# A nanobody against a DUF732 domain

The surface we are looking at is a patch of helices, part greasy and part charged, with a glycine-containing loop close by. It belongs to a DUF732 domain-containing protein from Nocardiaceae, and the binder covering it is a nanobody.

Here is the target: MTTVPPPAPLPPAPPAAGGIDSRSPDRIVADSGERGQRYLAALRVAGIPPTGMDAAEVLYAQGTCEALARGDARSSVLAEFDSVGTAYAQFLPMPADRIAEIYVSTAERTYC

Here is the starting nanobody: QVQLVESGGGLVQPGGSLRLSCAASGFVSYGFTIAWFRQAPGKEREGVSWLRLLTGRTTYVDSVKDRFTISRHNANNTVYLQMNMLKPEDTAIYYCAASNQMFPRPGPEDFDYWGQGTQVTVSS

In silico complex, binder last:
Amino acid sequence: MTTVPPPAPLPPAPPAAGGIDSRSPDRIVADSGERGQRYLAALRVAGIPPTGMDAAEVLYAQGTCEALARGDARSSVLAEFDSVGTAYAQFLPMPADRIAEIYVSTAERTYC
Amino acid sequence: QVQLVESGGGLVQPGGSLRLSCAASGFVSYGFTIAWFRQAPGKEREGVSWLRLLTGRTTYVDSVKDRFTISRHNANNTVYLQMNMLKPEDTAIYYCAASNQMFPRPGPEDFDYWGQGTQVTVSS
Repeated sequence: MTTVPPPAPLPPAPPAAGGIDSRSPDRIVADSGERGQRYLAALRVAGIPPTGMDAAEVLYAQGTCEALARGDARSSVLAEFDSVGTAYAQFLPMPADRIAEIYVSTAERTYC
Repeated sequence: QVQLVESGGGLVQPGGSLRLSCAASGFVSYGFTIAWFRQAPGKEREGVSWLRLLTGRTTYVDSVKDRFTISRHNANNTVYLQMNMLKPEDTAIYYCAASNQMFPRPGPEDFDYWGQGTQVTVSS
């Protein structure tokens, strides 16, 4: 009986296409275009203050939309924000699950 | 090009500890999920622990919860799996894997980059 090896030695996908995201934070925000700007603004209206990490927030939206589009349960997508929600709840007057809901619902409304 | 190299495996008695390392090159710290998988003889490869680099979220399969800890050390671009209270059923080849998806599903099919594995054997 042989162990199941790691990925078979098939011709790999071109590494440049799937390899490294080396974009600067400013470039990540710029690439998100108008929907990125609407998403960031909507987060502020919903009570999430500017974090200085707009690039990370745009990527949160991208990940949310990708997961929902492939059929992931919404509850699983909300769970991705457990750590973010817990961190923000230490200094915002709202619970962690509300923060997670703001991130997911704002992405649904403005980015997806 | 992302490359992953595991180290730290070995033979240990039940109740012992080991720390596995996954050294990554070609990595951007944004956007990747790093995971540990394991495969025991005659069994399917199973996920053990996942670290979302974007959010810092960590998760664990139930059988290792409270015994294993995944962590990251940015200075040397290394992800660790601290394994405490080891049991014979933890015996397996352990693989470091990476996905460039923001929130990959936990199974191996969403992970594109794999190390060659490091053997962990827990026996008397």

Every structure is a model, and every statement about binding is a prediction drawn from a computed interface, with nothing measured. Residues are numbered sequentially along each chain, without an antibody numbering scheme. Mutations are always in the binder, and each trial builds on the best design so far.

## CDR3, CDR2 and the target's helices

We begin with phenylalanine 103 to lysine, in CDR3. The ring rests against the target's Gly63, Glu80 and Phe81, while its backbone hydrogen-bonds to Arg70. Following this mutation, the binder is predicted to bind far less tightly than the starting design. No reliable arrangement of the complex emerges. Presumably a flexible, charged chain cannot replace a flat ring here, even with a glutamate nearby.

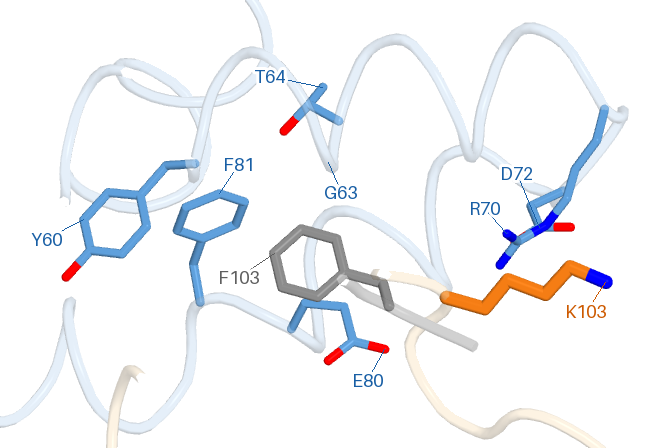
Phenylalanine 103 to lysine, overlaid on the earlier model near Gly63, Glu80 and Phe81, with the old side chain gray, the new one orange and target residues blue. Here and below, any dashes link polar atoms that lie close in one sampled model; the text goes by what most predictions agree on, which may be fewer bonds.

Next door is methionine 102 to tryptophan. The methionine lies against the target's Leu59 and Gly63. Relative to the starting design, the variant probably binds far worse. Tryptophan keeps Gly63 but loses Leu59, and the binder moves, picking up contacts with the target's Ser22 and Ala67. The large ring may be too bulky to sit so close to the helix.

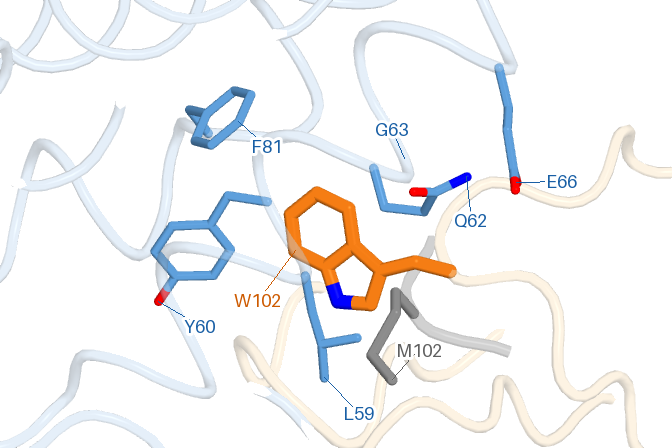
Methionine 102 to tryptophan, with the target's Leu59, Gln62 and Gly63.

Now take proline 104 to leucine, where the proline only grazes the target's Arg70. The resulting complex is likely far looser. Leucine does lean on Arg70, but the binder's Gln101 and Arg105 both lose touch with that arginine. The proline's rigidity may be what holds this stretch of CDR3 in shape.

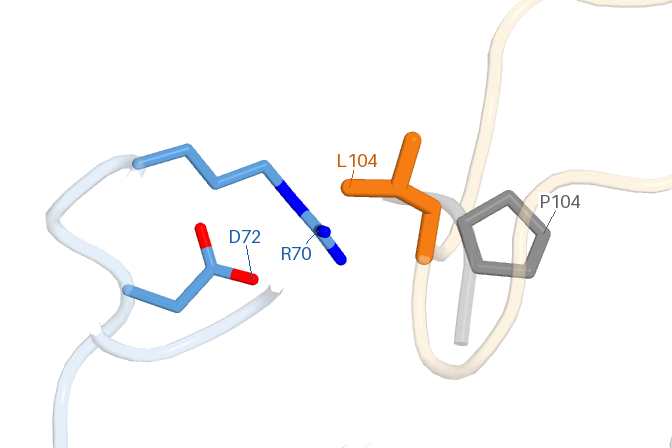
Proline 104 to leucine, beside the target's Arg70 and Asp72.

In CDR2 we try arginine 57 to tyrosine. The arginine lies along the target's Ala79 and Glu80, hydrogen-bonding to the backbone of the first and forming a salt bridge with the second. Carrying tyrosine, the binder is expected to interact far more weakly. It cannot be placed with confidence, plausibly because a neutral ring cannot supply the salt bridge.

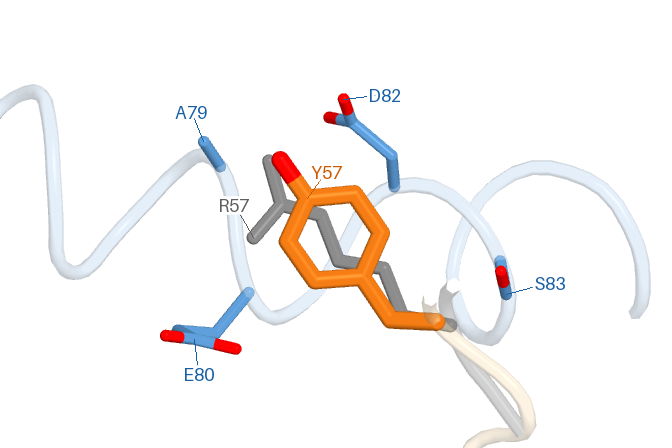
Arginine 57 to tyrosine, near the target's Ala79 and Glu80.

Back in CDR3 comes asparagine 100 to arginine, at a position with no lasting target contact. This binder is predicted to stick about as well as the starting design. The arginine finds no partner either, although the binder shifts and its Phe27 meets the target's Ser22. We keep the starting design.

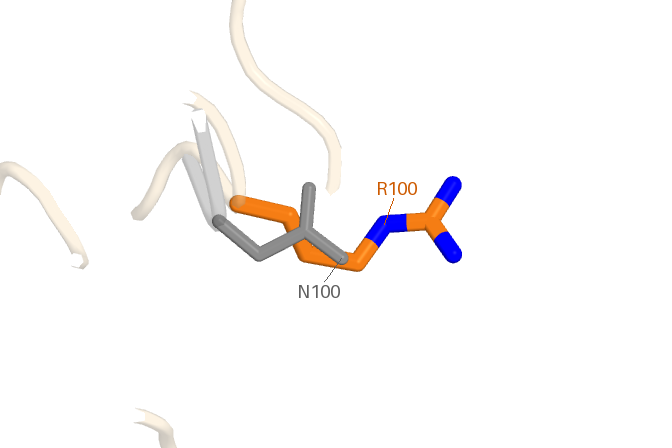
Asparagine 100 to arginine, with the old binder overlaid on the new model and no target residue near enough to draw.

## CDR1, CDR3 and the target's loop

We turn to tyrosine 30 to asparagine, in CDR1. The tyrosine sits against the target's Ile28 and Leu59. Following this mutation, the binder is predicted to bind more tightly, and it becomes the best design so far. It settles differently, with Asn30 still touching Ile28 and now hydrogen-bonding to the backbone of the target's Asp21 and Arg23. A loop often leaves backbone groups exposed, and a short amide seems well suited to pairing with them.

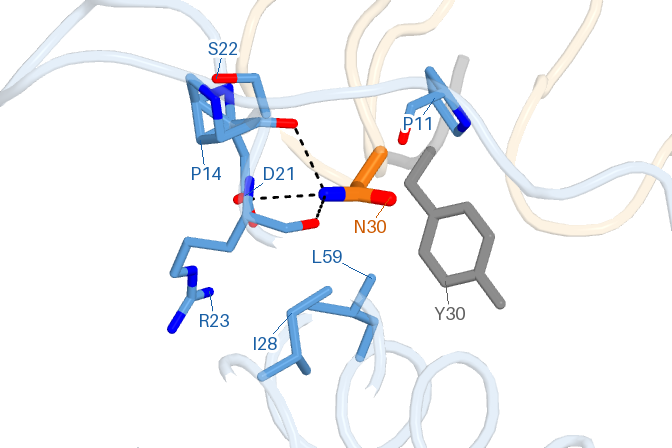
Tyrosine 30 to asparagine, among the target's Asp21, Arg23, Ile28 and Leu59.

With Asn30 in place, we combine arginine 105 to serine and aspartate 110 to glutamate, both in CDR3. Arg105 lies against the target's Arg70 despite their like charges, and Asp110 just brushes it. Relative to the best design so far, the pair probably binds far worse. The binder moves, with Ser105 scarcely reaching Arg70 and Glu110 making no lasting contact. Removing an apparent repulsion may cost useful packing, but we cannot separate the two mutations.

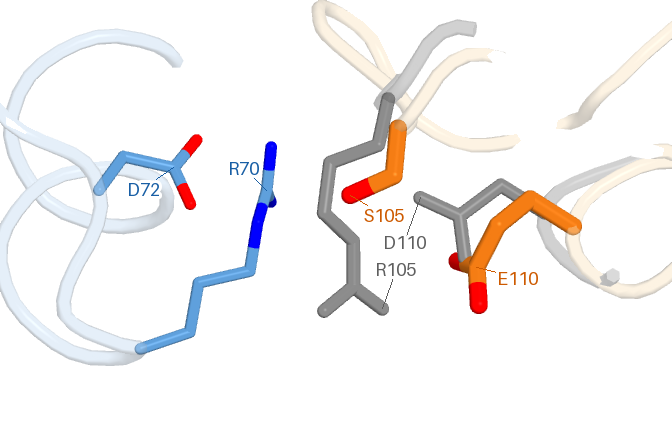
Arginine 105 to serine and aspartate 110 to glutamate, with the target's Arg70 and Asp72.

Then comes glycine 31 to isoleucine, at a CDR1 position with no regular target contact. The complex is likely no different in strength from that of the best design so far. Residue 31 gains a backbone hydrogen bond with the target's Ile20, and the binder's Phe32 and Met102 reach Leu59 and Tyr60 respectively, but its Val2 lets go of Ile20. Gains and losses may cancel, and we keep the glycine.

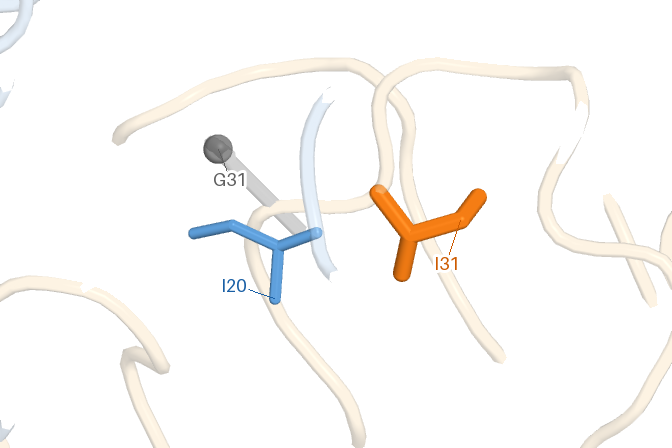
Glycine 31 to isoleucine, beside the target's Ile20, with the old binder overlaid on the new model.

Next is asparagine 100 to threonine. In the design with Asn30, this asparagine hydrogen-bonds to the backbone of the target's Gly18 and Gly19. Carrying threonine, the binder forms an interaction predicted to be weaker. It shifts, and the threonine only skims Ile20. The branched side chain probably cannot reproduce the amide's bonds.

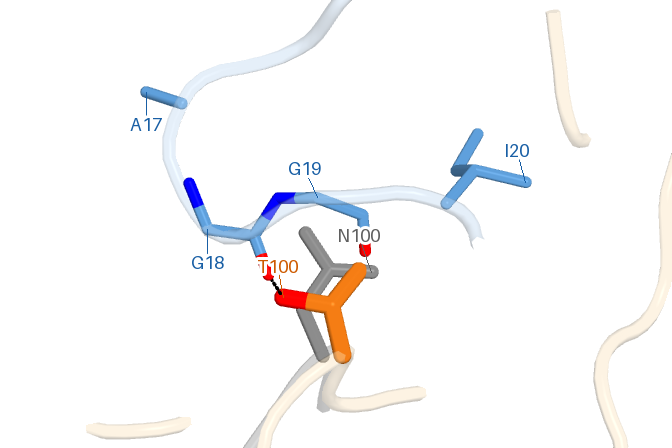
Asparagine 100 to threonine, by the target's Gly18, Gly19 and Ile20.

We revisit CDR1 with asparagine 30 to methionine. The asparagine bonds to the target's backbone at Asp21 and Arg23 and touches Ile28. The methionine version is expected to stick less well than the best design so far. It trades those bonds for nonpolar contact with the target's Ala56 and Leu59. Like the original tyrosine, it reaches the helix, which suggests that this position is better spent on the loop.

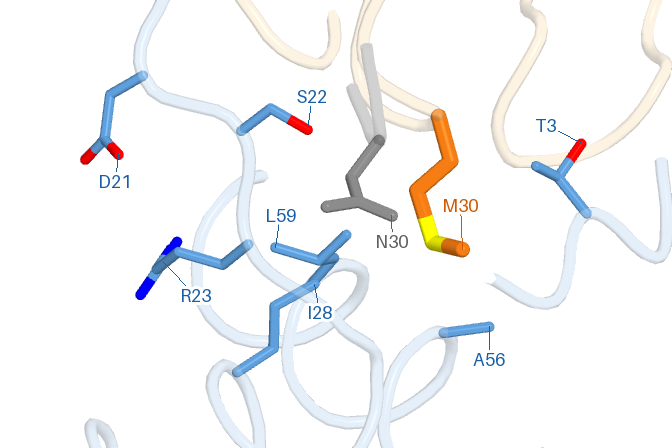
Asparagine 30 to methionine, with the target's Asp21, Arg23, Ala56 and Leu59.

## Around Glu80, Arg70 and the loop glycines

This trial pairs arginine 57 to serine with asparagine 100 to glutamate. Arg57 holds the target's Ala79 and Glu80, and Asn100 bonds to Gly18 and Gly19. Following both mutations, the binder is predicted to bind far less tightly. The model offers no dependable placement. Serine cannot form the salt bridge and glutamate lacks the amide's hydrogen-bond donor, so either or both could be responsible.

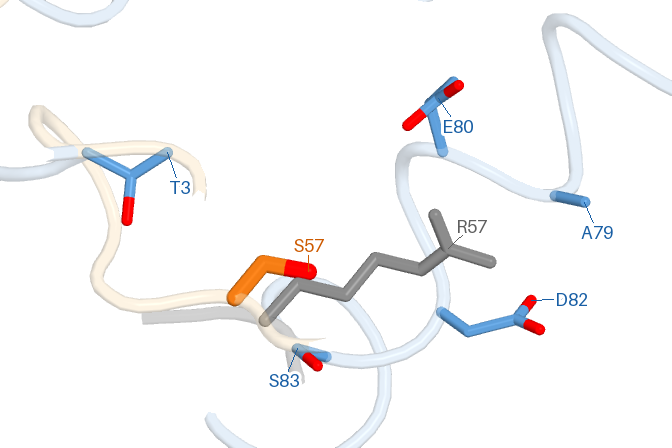
Arginine 57 to serine, near the target's Ala79 and Glu80.

Another pair is threonine 55 to lysine, in CDR2, and glutamine 101 to aspartate, in CDR3. The threonine nestles against the target's Tyr60 and Val84, and the glutamine hydrogen-bonds to Arg70. Relative to the best design so far, this variant probably binds far worse. Again the complex is too uncertain to read. Lysine might suit that nonpolar spot poorly, but neither mutation is tested alone.

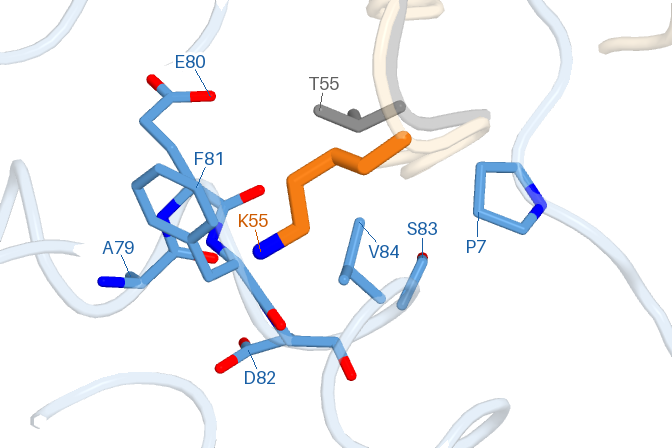
Threonine 55 to lysine, overlaid on the earlier model near the target's Glu80, Phe81 and Val84.

We return to asparagine 100 to arginine, now with Asn100 bonded to the target's Gly18 and Gly19. This complex is likely looser than that of the best design so far. The binder moves, and the arginine hardly reaches Gly19, while new contacts with the target's Gln62 and Thr64 do not appear to compensate. The same mutation was neutral earlier, probably because the asparagine then had no bonds to lose.

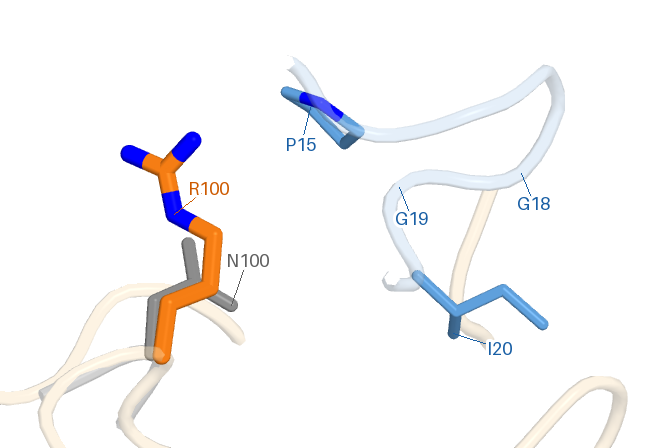
Asparagine 100 to arginine, by the target's Gly18, Gly19 and Ile20.

In CDR2 we make arginine 52 to lysine, where the arginine forms a salt bridge with the target's Glu80. Carrying lysine, the binder is expected to interact far more weakly. No convincing complex is found, although the charge is unchanged. Arginine's reach and its flat, forked hydrogen-bonding group probably matter as well.

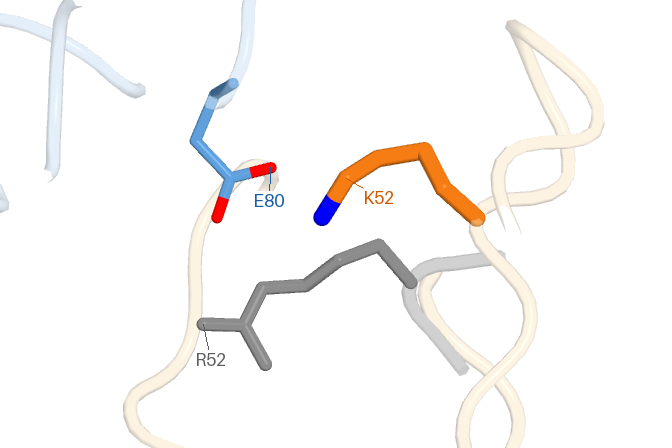
Arginine 52 to lysine, with the target's Glu80.

## Along the helix and beside Leu59

Now we combine glycine 31 to isoleucine with phenylalanine 32 to tyrosine. Neither CDR1 residue has a lasting target contact beforehand. The binder bearing both is predicted to stick better, and becomes the best design so far. It repositions so that Ile31 pairs backbones with the target's Ile20, while Tyr32 touches Ile20, Asp21 and Leu59 and hydrogen-bonds to Asp21. The binder's Leu53 also gains Ile20, though Val2 loses it and Leu54 leaves Ala56 and Tyr60. Since isoleucine alone was neutral, the added hydroxyl probably makes the difference, but it may need Ile31 beside it.

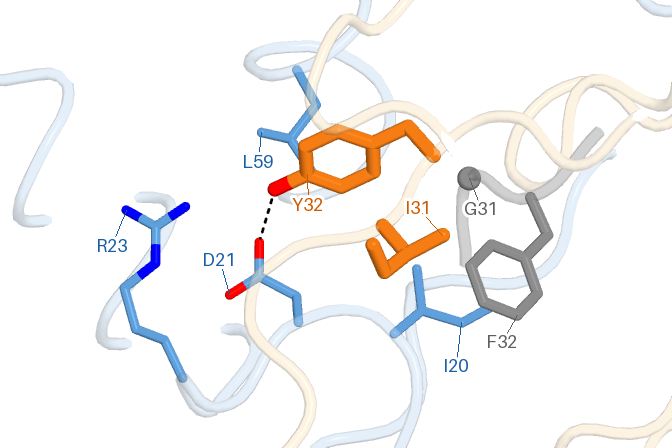
Glycine 31 to isoleucine and phenylalanine 32 to tyrosine, with the target's Ile20, Asp21, Arg23 and Leu59.

On that background we try methionine 102 to proline. The methionine still lies against the target's Leu59 and Gly63. Following this mutation, the binder is predicted to bind more tightly, so we carry it forward. Proline keeps only Gly63, yet the binder's Leu54 and Phe103 both gain contact with the target's Tyr60. Tryptophan also lost Leu59 and fared far worse, so size may be the distinction: a compact ring could let its neighbours approach the helix while stiffening CDR3.

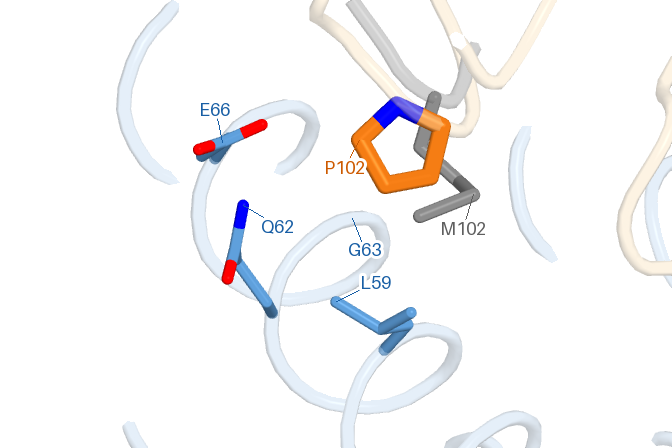
Methionine 102 to proline, with the target's Leu59, Gln62 and Gly63.

Beside it we make glutamine 101 to arginine. The glutamine hydrogen-bonds to the target's Arg70. Relative to the best design so far, the variant probably binds about the same. The hydrogen bond gives way to two positive charges close together, and the contacts do not explain why that costs so little. We keep the glutamine.

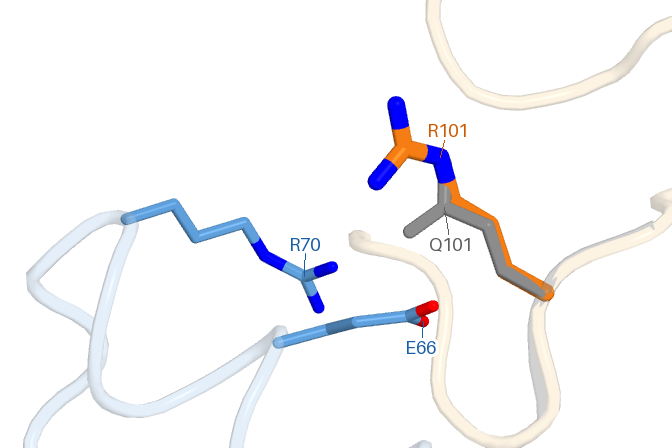
Glutamine 101 to arginine, near the target's Glu66 and Arg70.

## The whole interface

The best design overall carries tyrosine 30 to asparagine, glycine 31 to isoleucine, phenylalanine 32 to tyrosine and methionine 102 to proline. Its interface is modelled with confidence, and it is predicted to bind far better than the starting nanobody.

Here is its sequence: QVQLVESGGGLVQPGGSLRLSCAASGFVSNIYTIAWFRQAPGKEREGVSWLRLLTGRTTYVDSVKDRFTISRHNANNTVYLQMNMLKPEDTAIYYCAASNQPFPRPGPEDFDYWGQGTQVTVSS

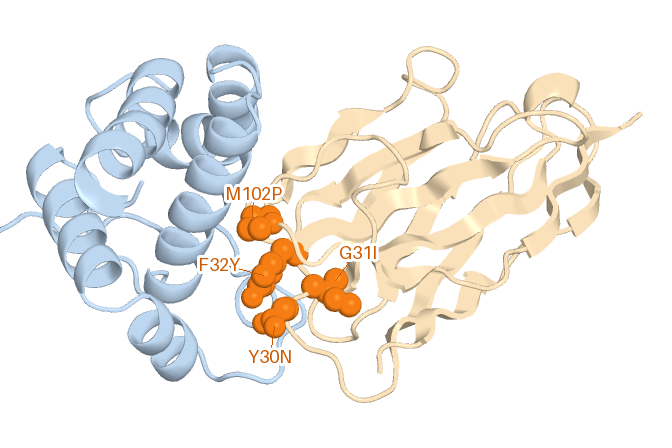
The final complex, with the target pale blue, the binder pale orange and the mutated side chains as orange spheres.

So what does this target want? On its helices, the predictions favor the binder's aromatic Phe103 against Tyr60, Gly63, Thr64, Glu80 and Phe81, flanked by compact prolines at 102 and 104. They favor arginines at binder positions 52 and 57 for the target's Glu80. The binder's Leu54 and Thr55 cover the nonpolar surface around the target's Tyr60, though neither is tested alone.

At the target's loop, the predictions favor hydrogen bonding from CDR1, with a small polar residue at 30 and tyrosine at 32 alongside Ile31. The exact partners vary: in the final model, Asn30 and Ile31 both pair backbones with the target's Ile20, and Tyr32 bonds to Asp21 and Arg23. Asparagine is preferred at binder position 100 whenever it reaches the loop, while 101 accepts glutamine or arginine.

The predictions argue against bulk at binder position 102, lysine at 103, leucine at 104, large hydrophobic residues at 30 and replacing either CDR2 arginine, even with lysine at 52. They also give no reason to treat a like charge near the target's Arg70 as automatically a defect.